Designing a minibinder against a FadR family regulator

The target is a FadR family transcriptional regulator from Hyphomicrobiales: MRAVAEYIGRSDLQPGDCLPPERELMAELSVGRSTLREVIRHWQALGVVESRRGSGTYLLRRISPETMHLPLAVDRGRSGLLQMLEVRRGLEVEASALAAMRARAADLERIESKLLIMEAVHREKGCAGPEDLAFHLSVYDASGNPVFNQLLSQMRESVQTLFGMSRVRVDFAARSFPFHRKLFEGIAAKDPDAARANTLSILAIVEEDIKDMIR

The starting binder has 71 residues: SPNYRRYQREFDRLRREMYANPVAANLRRVAEEAYDLAERLLEESGGRDAEEIKALYQRLIYEVLQQAGYF

This is the structural model for those sequences.
């Protein structure tokens, strides 16, 4: 189990890539065939890999050695995205409220630094996806409970397989952008209700854009 | 499928182009070209490789949306 996770973590394999043949994996991991098949079967049950008849075994999501895997059984496509968003809303709203109650000066400096970078990148490139993620992770960290970051990171990573053949809008997140600074301001003011409200505003826009996705 | 490596190479080209210049206009272009590529490959295969083509499209579009800040 751990040896396979470490192999995937240090490899260049990405979701959608085919794993090496069993013989190669057995040699690389120094395990027997039955042990390897048990691990693969376990990873299939967790949604980490998928066997495709005649094509091989494919990686569905990367495994971080530092995070716990959370197996999720959700619908595919827009319905699955909305199911994930409903749970994310509960977690993110509470994490933001706790950040407002618990953030120390160093936490606020980190959150503001991520916000400023995100704003600068958005002005320059018209998009700031990695910087938006870094901002939100810094808010979750300021909650004082590291489980929020772990759960929310895994949930964000697991949605790749939920898309169908949707034509998508690239400017999707832009309408939520002003609420990120308002969220930070609520946290800095020690106002959990403002933190909740601005998080809800961001997520309501995400929900609207998921519902508007063209199939 | 014997065509899977070819499909993978075509989507990987778009992925590399996206990461070489991850600005909104290029993300939009890559998203449109990815959709058009997937439709063309689905038509060429007569639907026989549909799951493989859709999976490659889904992976690329997810990465585009991550760069754009959707999820």
């Amino acid at each position: 189990m751990r040896a396979v996770a470490e192999y995937i973590g240090r490899s260049d394999l990405q979701p959608g890539d085919c794993l090496p043949p069993e013989r190669e994996l057995m040699a690389e991991l120094s395990v027997g065939r039955s042990t390897l098949r048990e691990v693969i079967r376990h990873w299939q049950a967790l949604g980490v890999v998928e066997s495709r008849r005649g094509s091989g075994t494919y990686l569905l999501r990367r495994i971080s050695p530092e995070t716990m895997h959370l197996p999720l059984a959700v619908d595919r496509g827009r319905s699955g995205l909305l199911q994930m968003l409903e749970v994310r809303r509960g977690l993110e709203v509470e994490a933001s409220a706790l950040a407002a109650m618990r953030a120390r000066a160093a936490d606020l400096e980190r959150i503001e630094s991520k916000l400023l970078i995100m704003e600068a990148v958005h002005r320059e490139k018209g998009c700031a996806g990695p910087e938006d993620l870094a901002f939100h992770l810094s808010v979750y960290d300021a909650s004082g409970n590291p489980v929020f970051n772990q759960l929310l990171s895994q949930m964000r990573e697991s949605v790749q397989t939920l898309f169908g053949m949707s034509r998508v809008r690239v400017d999707f997140a832009a309408r939520s952008f002003p609420f990120h600074r308002k969220l930070f301001e609520g946290i800095a003011a020690k106002d959990p209700d403002a933190a909740r409200a601005n998080t809800l505003s961001i997520l309501a826009i995400v929900e609207e854009d998921i519902k508007d996705m063209i199939r | 499928s014997p065509n899977y490596r070819r499909y993978q190479r075509e989507f990987d080209r778009l992925r590399r182009e996206m990461y070489a210049n991850p600005v909104a206009a290029n993300l939009r272009r890559v998203a449109e070209e990815a959709y058009d590529l997937a439709e063309r490959l689905l038509e060429e295969s007569g639907g026989r490789d549909a799951e493989e083509i859709k999976a490659l499209y889904q992976r690329l579009i997810y990465e585009v949306l991550q760069q754009a800040g959707y999820f």

The site centers on target residues K125 to P130 and R156 to F172, which include a loop rich in hydrophobic side chains. The binder meets it with helices 2 and 3 and its C-terminal tail. All structures and binding outcomes here are predictions from modeled complexes, not measurements. Each design is compared with the baseline, the best sequence up to that point.

Problem: What does A55E do in the binder's helix 3?

Solution: It is predicted to be neutral. The alanine has no steady contact with the target, and the glutamate lies near target E50, a like charge, at no evident cost. The starting sequence remains the baseline.

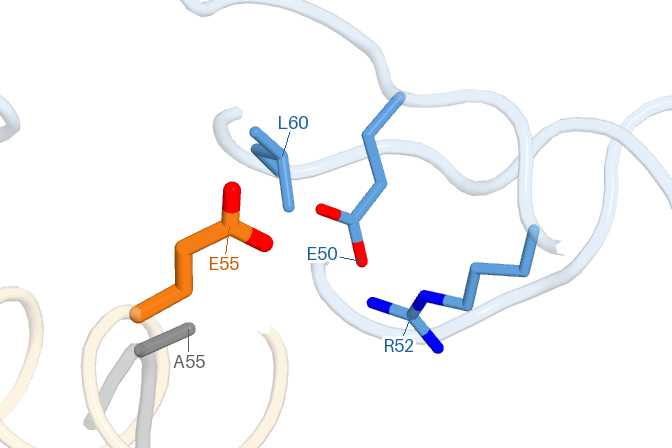
A55E, with the old side chain in gray, the new one in orange, and target E50, R52 and L60 in blue. Here and below, any dashes link polar atoms that lie close in one sampled model; some don't hold up in repeat predictions, and the text doesn't count them.

Problem: How does Y4F, in helix 1, fare?

Solution: Predicted binding is essentially unchanged. Unlike the tyrosine, the phenylalanine rests against target Y58, but this contact outside the main site brings no clear benefit, and the substitution is dropped.

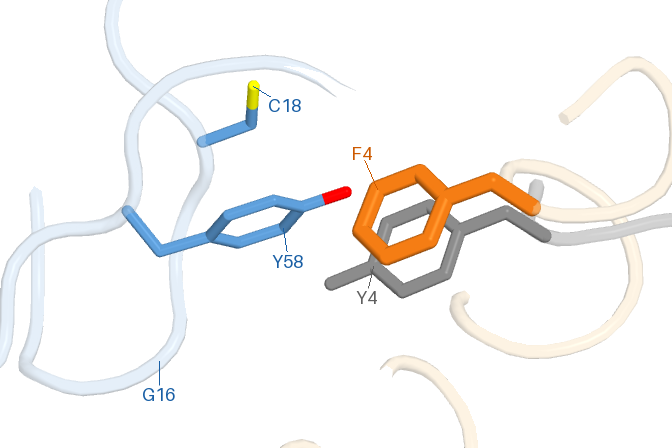
Y4F with target G16, C18 and Y58.

Problem: What follows from A38L in helix 2?

Solution: The prediction is neutral, so alanine stays. Either side chain touches target M165, but with leucine present, binder Y35 and L42 lose that methionine. The added bulk seems only to replace contacts its neighbors already supply.

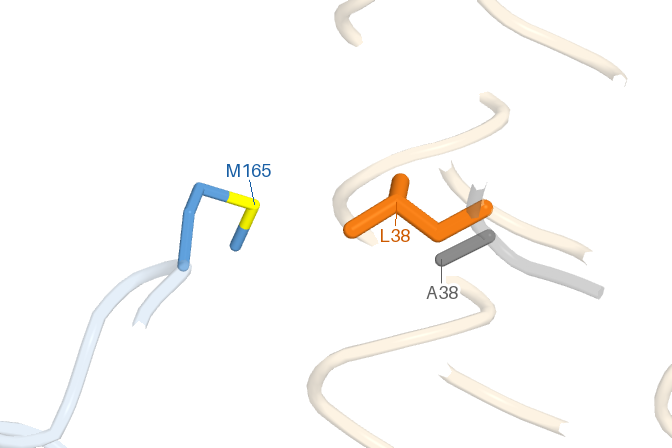
A38L beside target M165.

Problem: What is the effect of R28K+K54L+Y62F, across helices 2 and 3?

Solution: This design is predicted to improve binding and becomes the baseline. Binder position 28 moves from target V170 to F172, a ring that binder A24 and L27 now also reach. Leucine at 54 keeps the contact with target M165, offering it a wholly nonpolar partner. Phenylalanine at 62 gives up the tyrosine's hydrogen bond to the target R156 backbone but still lies against target V159, Q160 and F163. Better hydrophobic packing is a plausible cause, though no single substitution can take the credit.

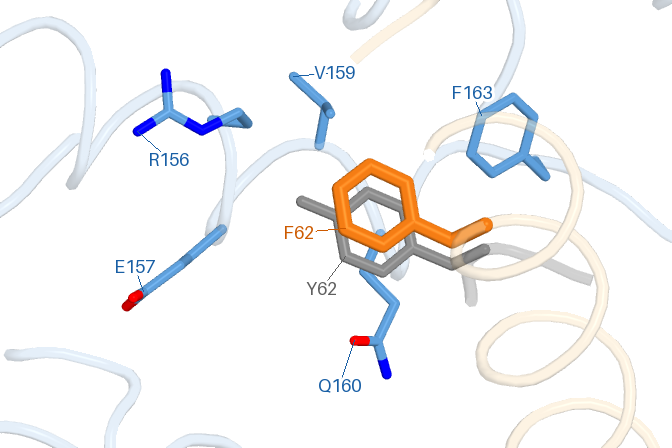
Y62F with target R156, V159, Q160 and F163.

Problem: How does E32S in helix 2 compare?

Solution: It is predicted to be neutral and is not kept. The glutamate forms a salt bridge with target R167 in the starting complex, but in this baseline it only grazes that residue, as does serine. There is apparently little to lose.

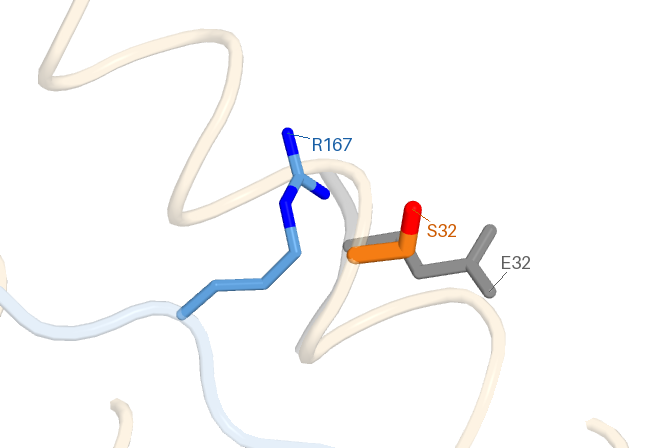
E32S near target R167.

Problem: What happens with Y35W in helix 2?

Solution: The substitution is predicted to be beneficial and is carried forward. Tyrosine lies along target M165, S166 and R167, whereas tryptophan concentrates on R167. Binder Y57 also reaches that arginine and moves its hydrogen bond from the backbone of target S166 to that of V168, while binder A31 meets target V170. A broad indole ring is a good partner for arginine and may help seat this loop.

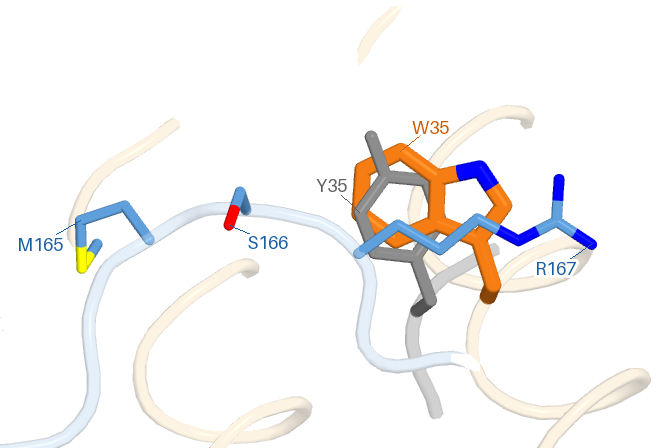
Y35W with target M165, S166 and R167.

Problem: What does L27W do, earlier in the same helix?

Solution: It is predicted to impair binding severely, so leucine stays. Leucine touches target C127 and F172, while tryptophan retains only C127. The binder shifts, parting its A24 from target F172 and its A31 from target V170. The space probably cannot hold so large a ring.

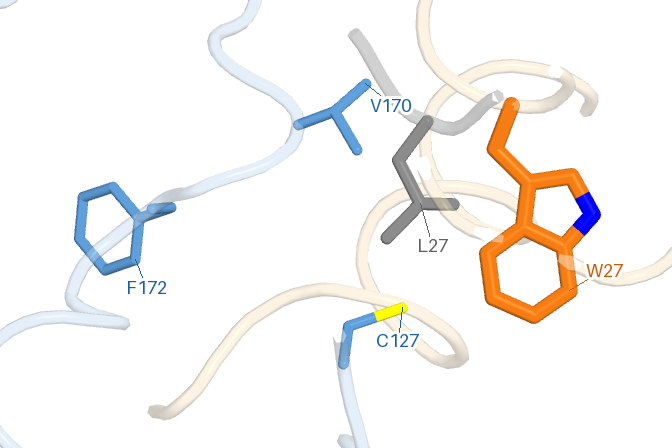
L27W with target C127, V170 and F172.

Problem: How does F71W, at the binder's C-terminus, fare?

Solution: Predicted binding weakens, and the baseline stands. Tryptophan keeps the phenylalanine's packing with target L81, V159, F163 and I210 and adds L85 and R88. However, a backbone hydrogen bond to target R156 disappears, and binder Q58 leaves target F163. Touching more of the target need not mean fitting it better.

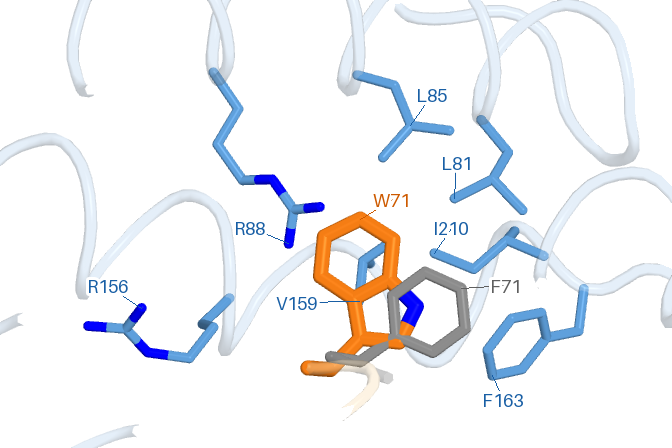
F71W among target L81, L85, R88, V159, F163 and I210.

Problem: What comes of Q58I+L65V+Q66T in helix 3?

Solution: The design is predicted to be strongly deleterious and is discarded. In the baseline, binder Q58 hydrogen bonds to the backbone of target F163 and G164, binder L65 lies against target F163, V170 and M213, and binder Q66 makes only glancing contact. The new sequence cannot be placed reliably on the target. Lost hydrogen bonds, shorter reach and the poor helix propensity of beta-branched residues could each contribute.

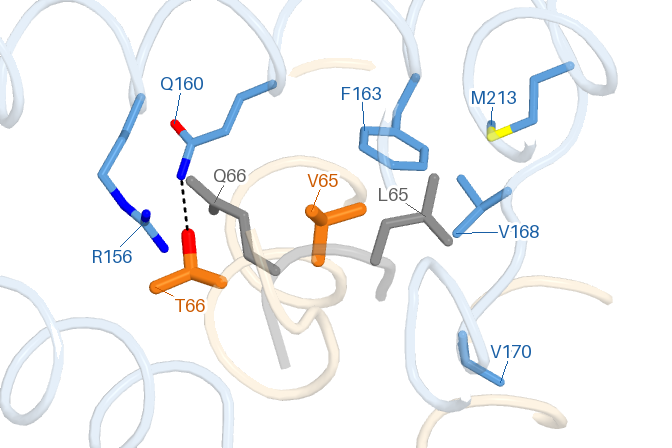
L65V+Q66T with target R156, F163, V170 and M213.

Problem: What is the effect of S45T in helix 2?

Solution: No real change in binding is predicted. Neither serine nor threonine engages the target steadily, and the baseline keeps serine.

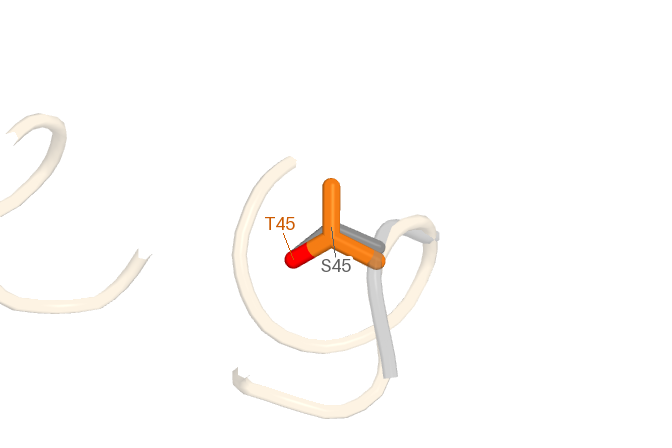
S45T, with no target residue near enough to draw.

Problem: How does R59M+F62Q+Q67Y in helix 3 compare?

Solution: The combination is predicted to be neutral and is not adopted. Binder position 59 lets go of target Q160, and position 62 leaves target V159 and F163 while keeping Q160 and adding T161. Position 67 loses target P130 but retains its backbone hydrogen bond to target G129. The binder moves, forming hydrogen bonds from its Q58 to target R76 and from its Y70 to target H122, which may offset the lost packing.

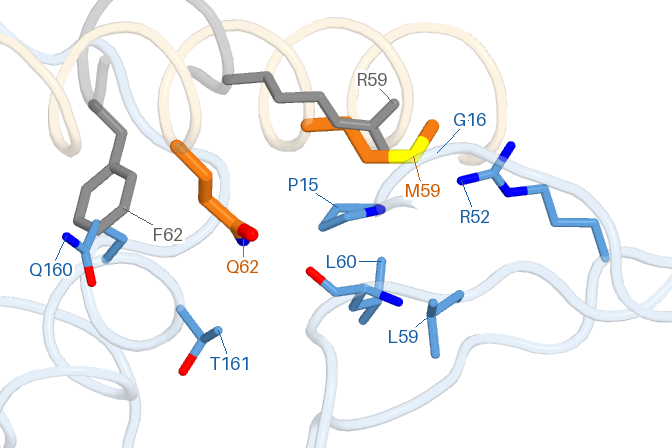
R59M+F62Q with target residues including P15, R52, Q160 and T161.

Problem: What happens with L65R in helix 3?

Solution: It is predicted to impair binding, so leucine is retained. Arginine still touches target F163, but exchanges target V170 and M213 for V168 and hydrogen bonds with S166. The binder shifts, and its A24 and L27 lose target F172. The new polar bonds apparently do not repay the lost hydrophobic fit.

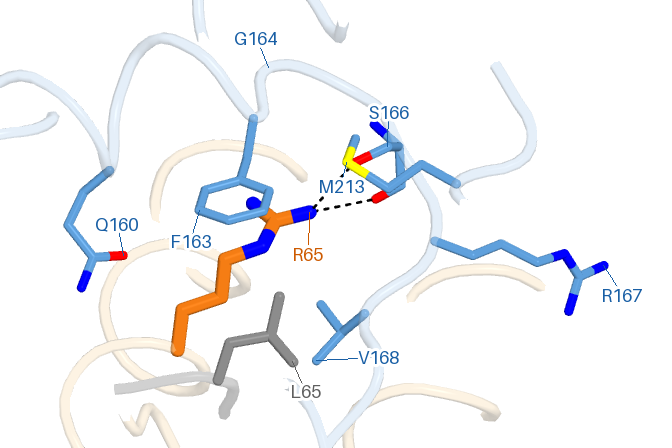
L65R with target F163, S166, V168 and M213.

Problem: What follows from A24G+E32R+I61R, across helices 2 and 3?

Solution: A large loss of binding is predicted, and the baseline is unchanged. Before substitution, binder A24 sits against target G126 and F172, binder I61 touches target V168, and binder E32 has no steady partner. Afterward, the model yields no trustworthy arrangement. Glycine may loosen the helix, and the arginines may suit neither nonpolar V168 nor positive R167 on the target, but these effects cannot be separated.

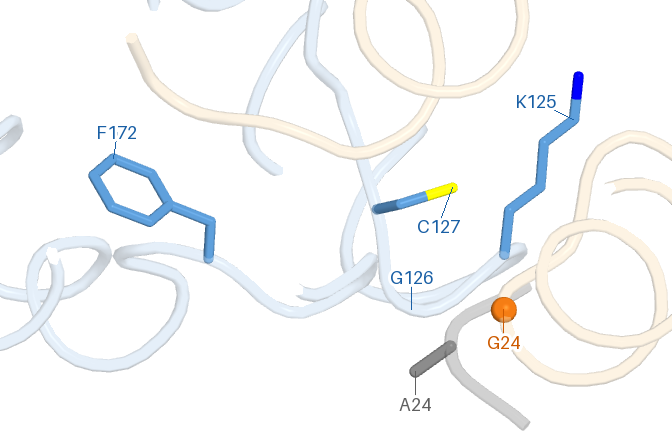
A24G with target K125, G126, C127 and F172.

Problem: What does F62W+L65K+Q67F do in helix 3?

Solution: It is predicted to be highly deleterious and is set aside. Binder F62 and L65 normally share target F163, while binder Q67 meets target G129 and P130. The new complex is too uncertain for contacts to be read. A charge at 65 is a reasonable suspect given L65R, though the other substitutions may matter too.

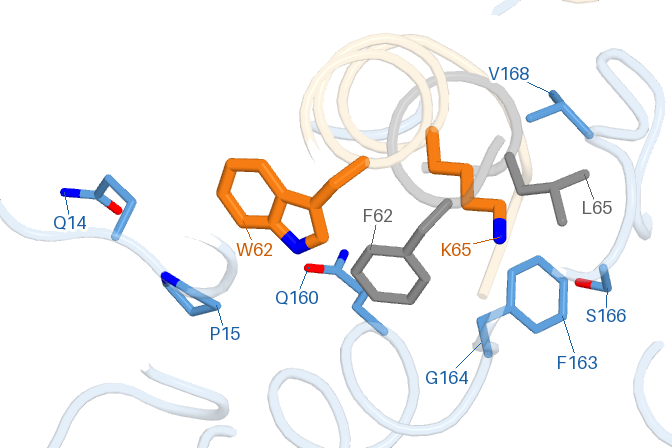
F62W+L65K with target Q160, F163, S166 and V168.

Problem: How does F62K fare on its own?

Solution: Predicted binding falls sharply, and phenylalanine stays. Lysine abandons target V159, Q160 and F163 for a salt bridge with target E157, and the displaced binder loses helix 2 contacts with target F172. Since glutamine is tolerated here in a combined design, the harm may come from the charge redirecting the binder as much as from losing the ring.

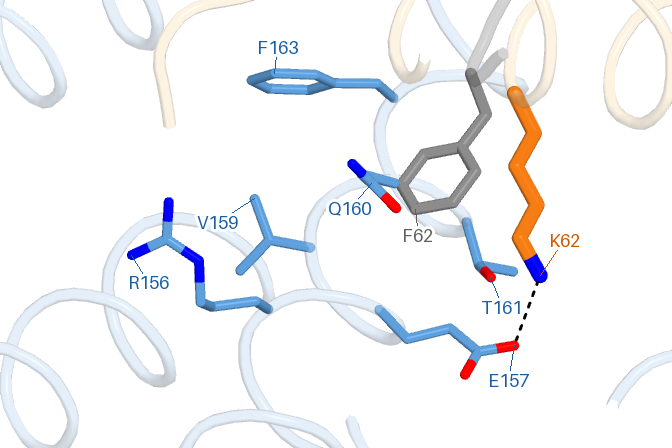
F62K with target E157, V159, Q160 and F163.

Problem: What comes of A24F+Q58T+A68T, across helices 2 and 3?

Solution: This design is predicted to be deleterious and is not kept. Both alanines touch target F172, whereas their replacements lose it and meet target C127 and V170 in a shifted complex. Threonine at 58 also lacks the glutamine's hydrogen bonds to the target backbone. Crowding around target F172 is one possible explanation.

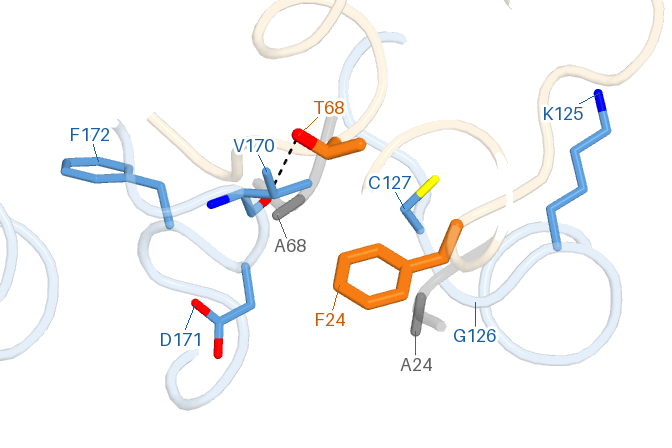
A24F+A68T with target G126, C127, V170 and F172.

Problem: What is the effect of V23T, in the loop before helix 2?

Solution: It is predicted to improve binding and joins the baseline. Valine and threonine both rest against target K125, so the contacts do not explain the gain. A similarly shaped but more polar side chain may be better suited to lying beside a lysine.

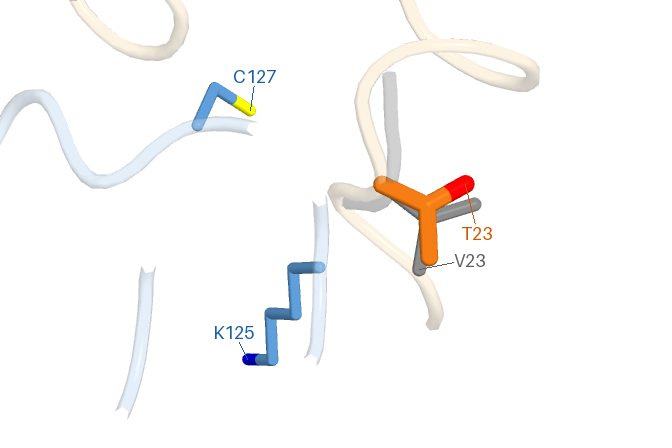
V23T with target K125 and C127.

Problem: What happens with K28H in helix 2?

Solution: Binding is predicted to be greatly impaired, so lysine remains. Lysine lies against target F172 and hydrogen bonds to its backbone. Histidine instead touches target V170, as the original arginine does, and binder A24 and L27 lose target F172. Lysine's flexible chain and terminal amine may hold this loop in a way the other two do not.

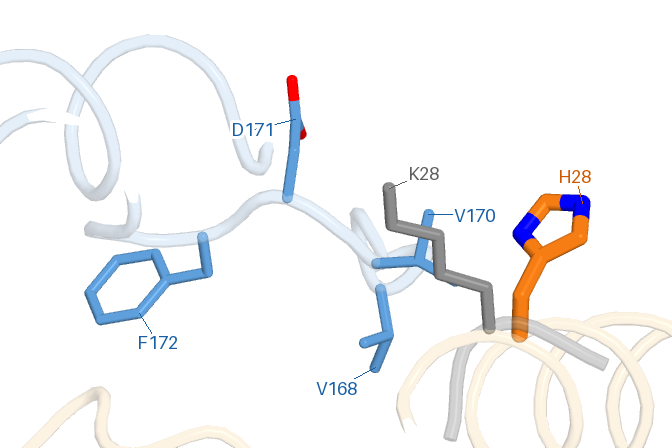
K28H with target V168, V170, D171 and F172.

The best design carries V23T+R28K+Y35W+K54L+Y62F and is predicted to bind far better than the start, with a confidently modeled interface: SPNYRRYQREFDRLRREMYANPTAANLKRVAEEAWDLAERLLEESGGRDAEEILALYQRLIFEVLQQAGYF

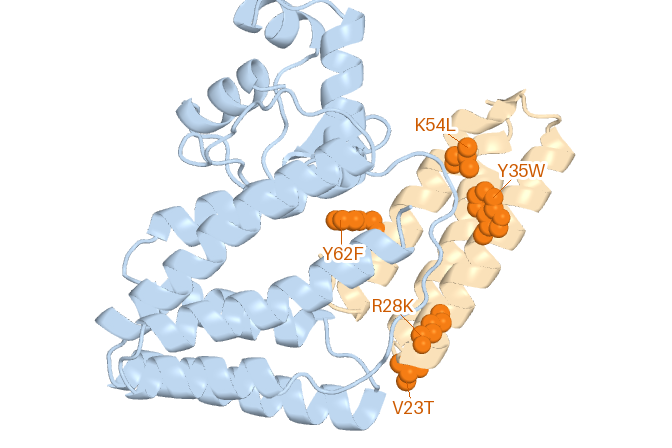
The final complex, with the target in pale blue, the binder in pale orange, and side chains that differ from the start as orange spheres.

The predictions favor a binder that fits closely around target F163, V170 and F172. On the binder, that means leucine at 27 and 65, lysine at 28 to reach the target backbone, and probably small alanines at 24 and 68. Phenylalanine suits 62 and 71, although 62 accepts glutamine in one combination. Tryptophan is favored at 35, against target R167, and threonine at 23, beside target K125. Binder L54, Y57, Q58, I61 and Y70 also line the interface, but none is tested alone.

The predictions disfavor tryptophan at binder positions 27 and 71, histidine at 28, and positive charge at 62 or 65. A new salt bridge or hydrogen bond is not expected to help when it draws the binder away from its packing around target F172.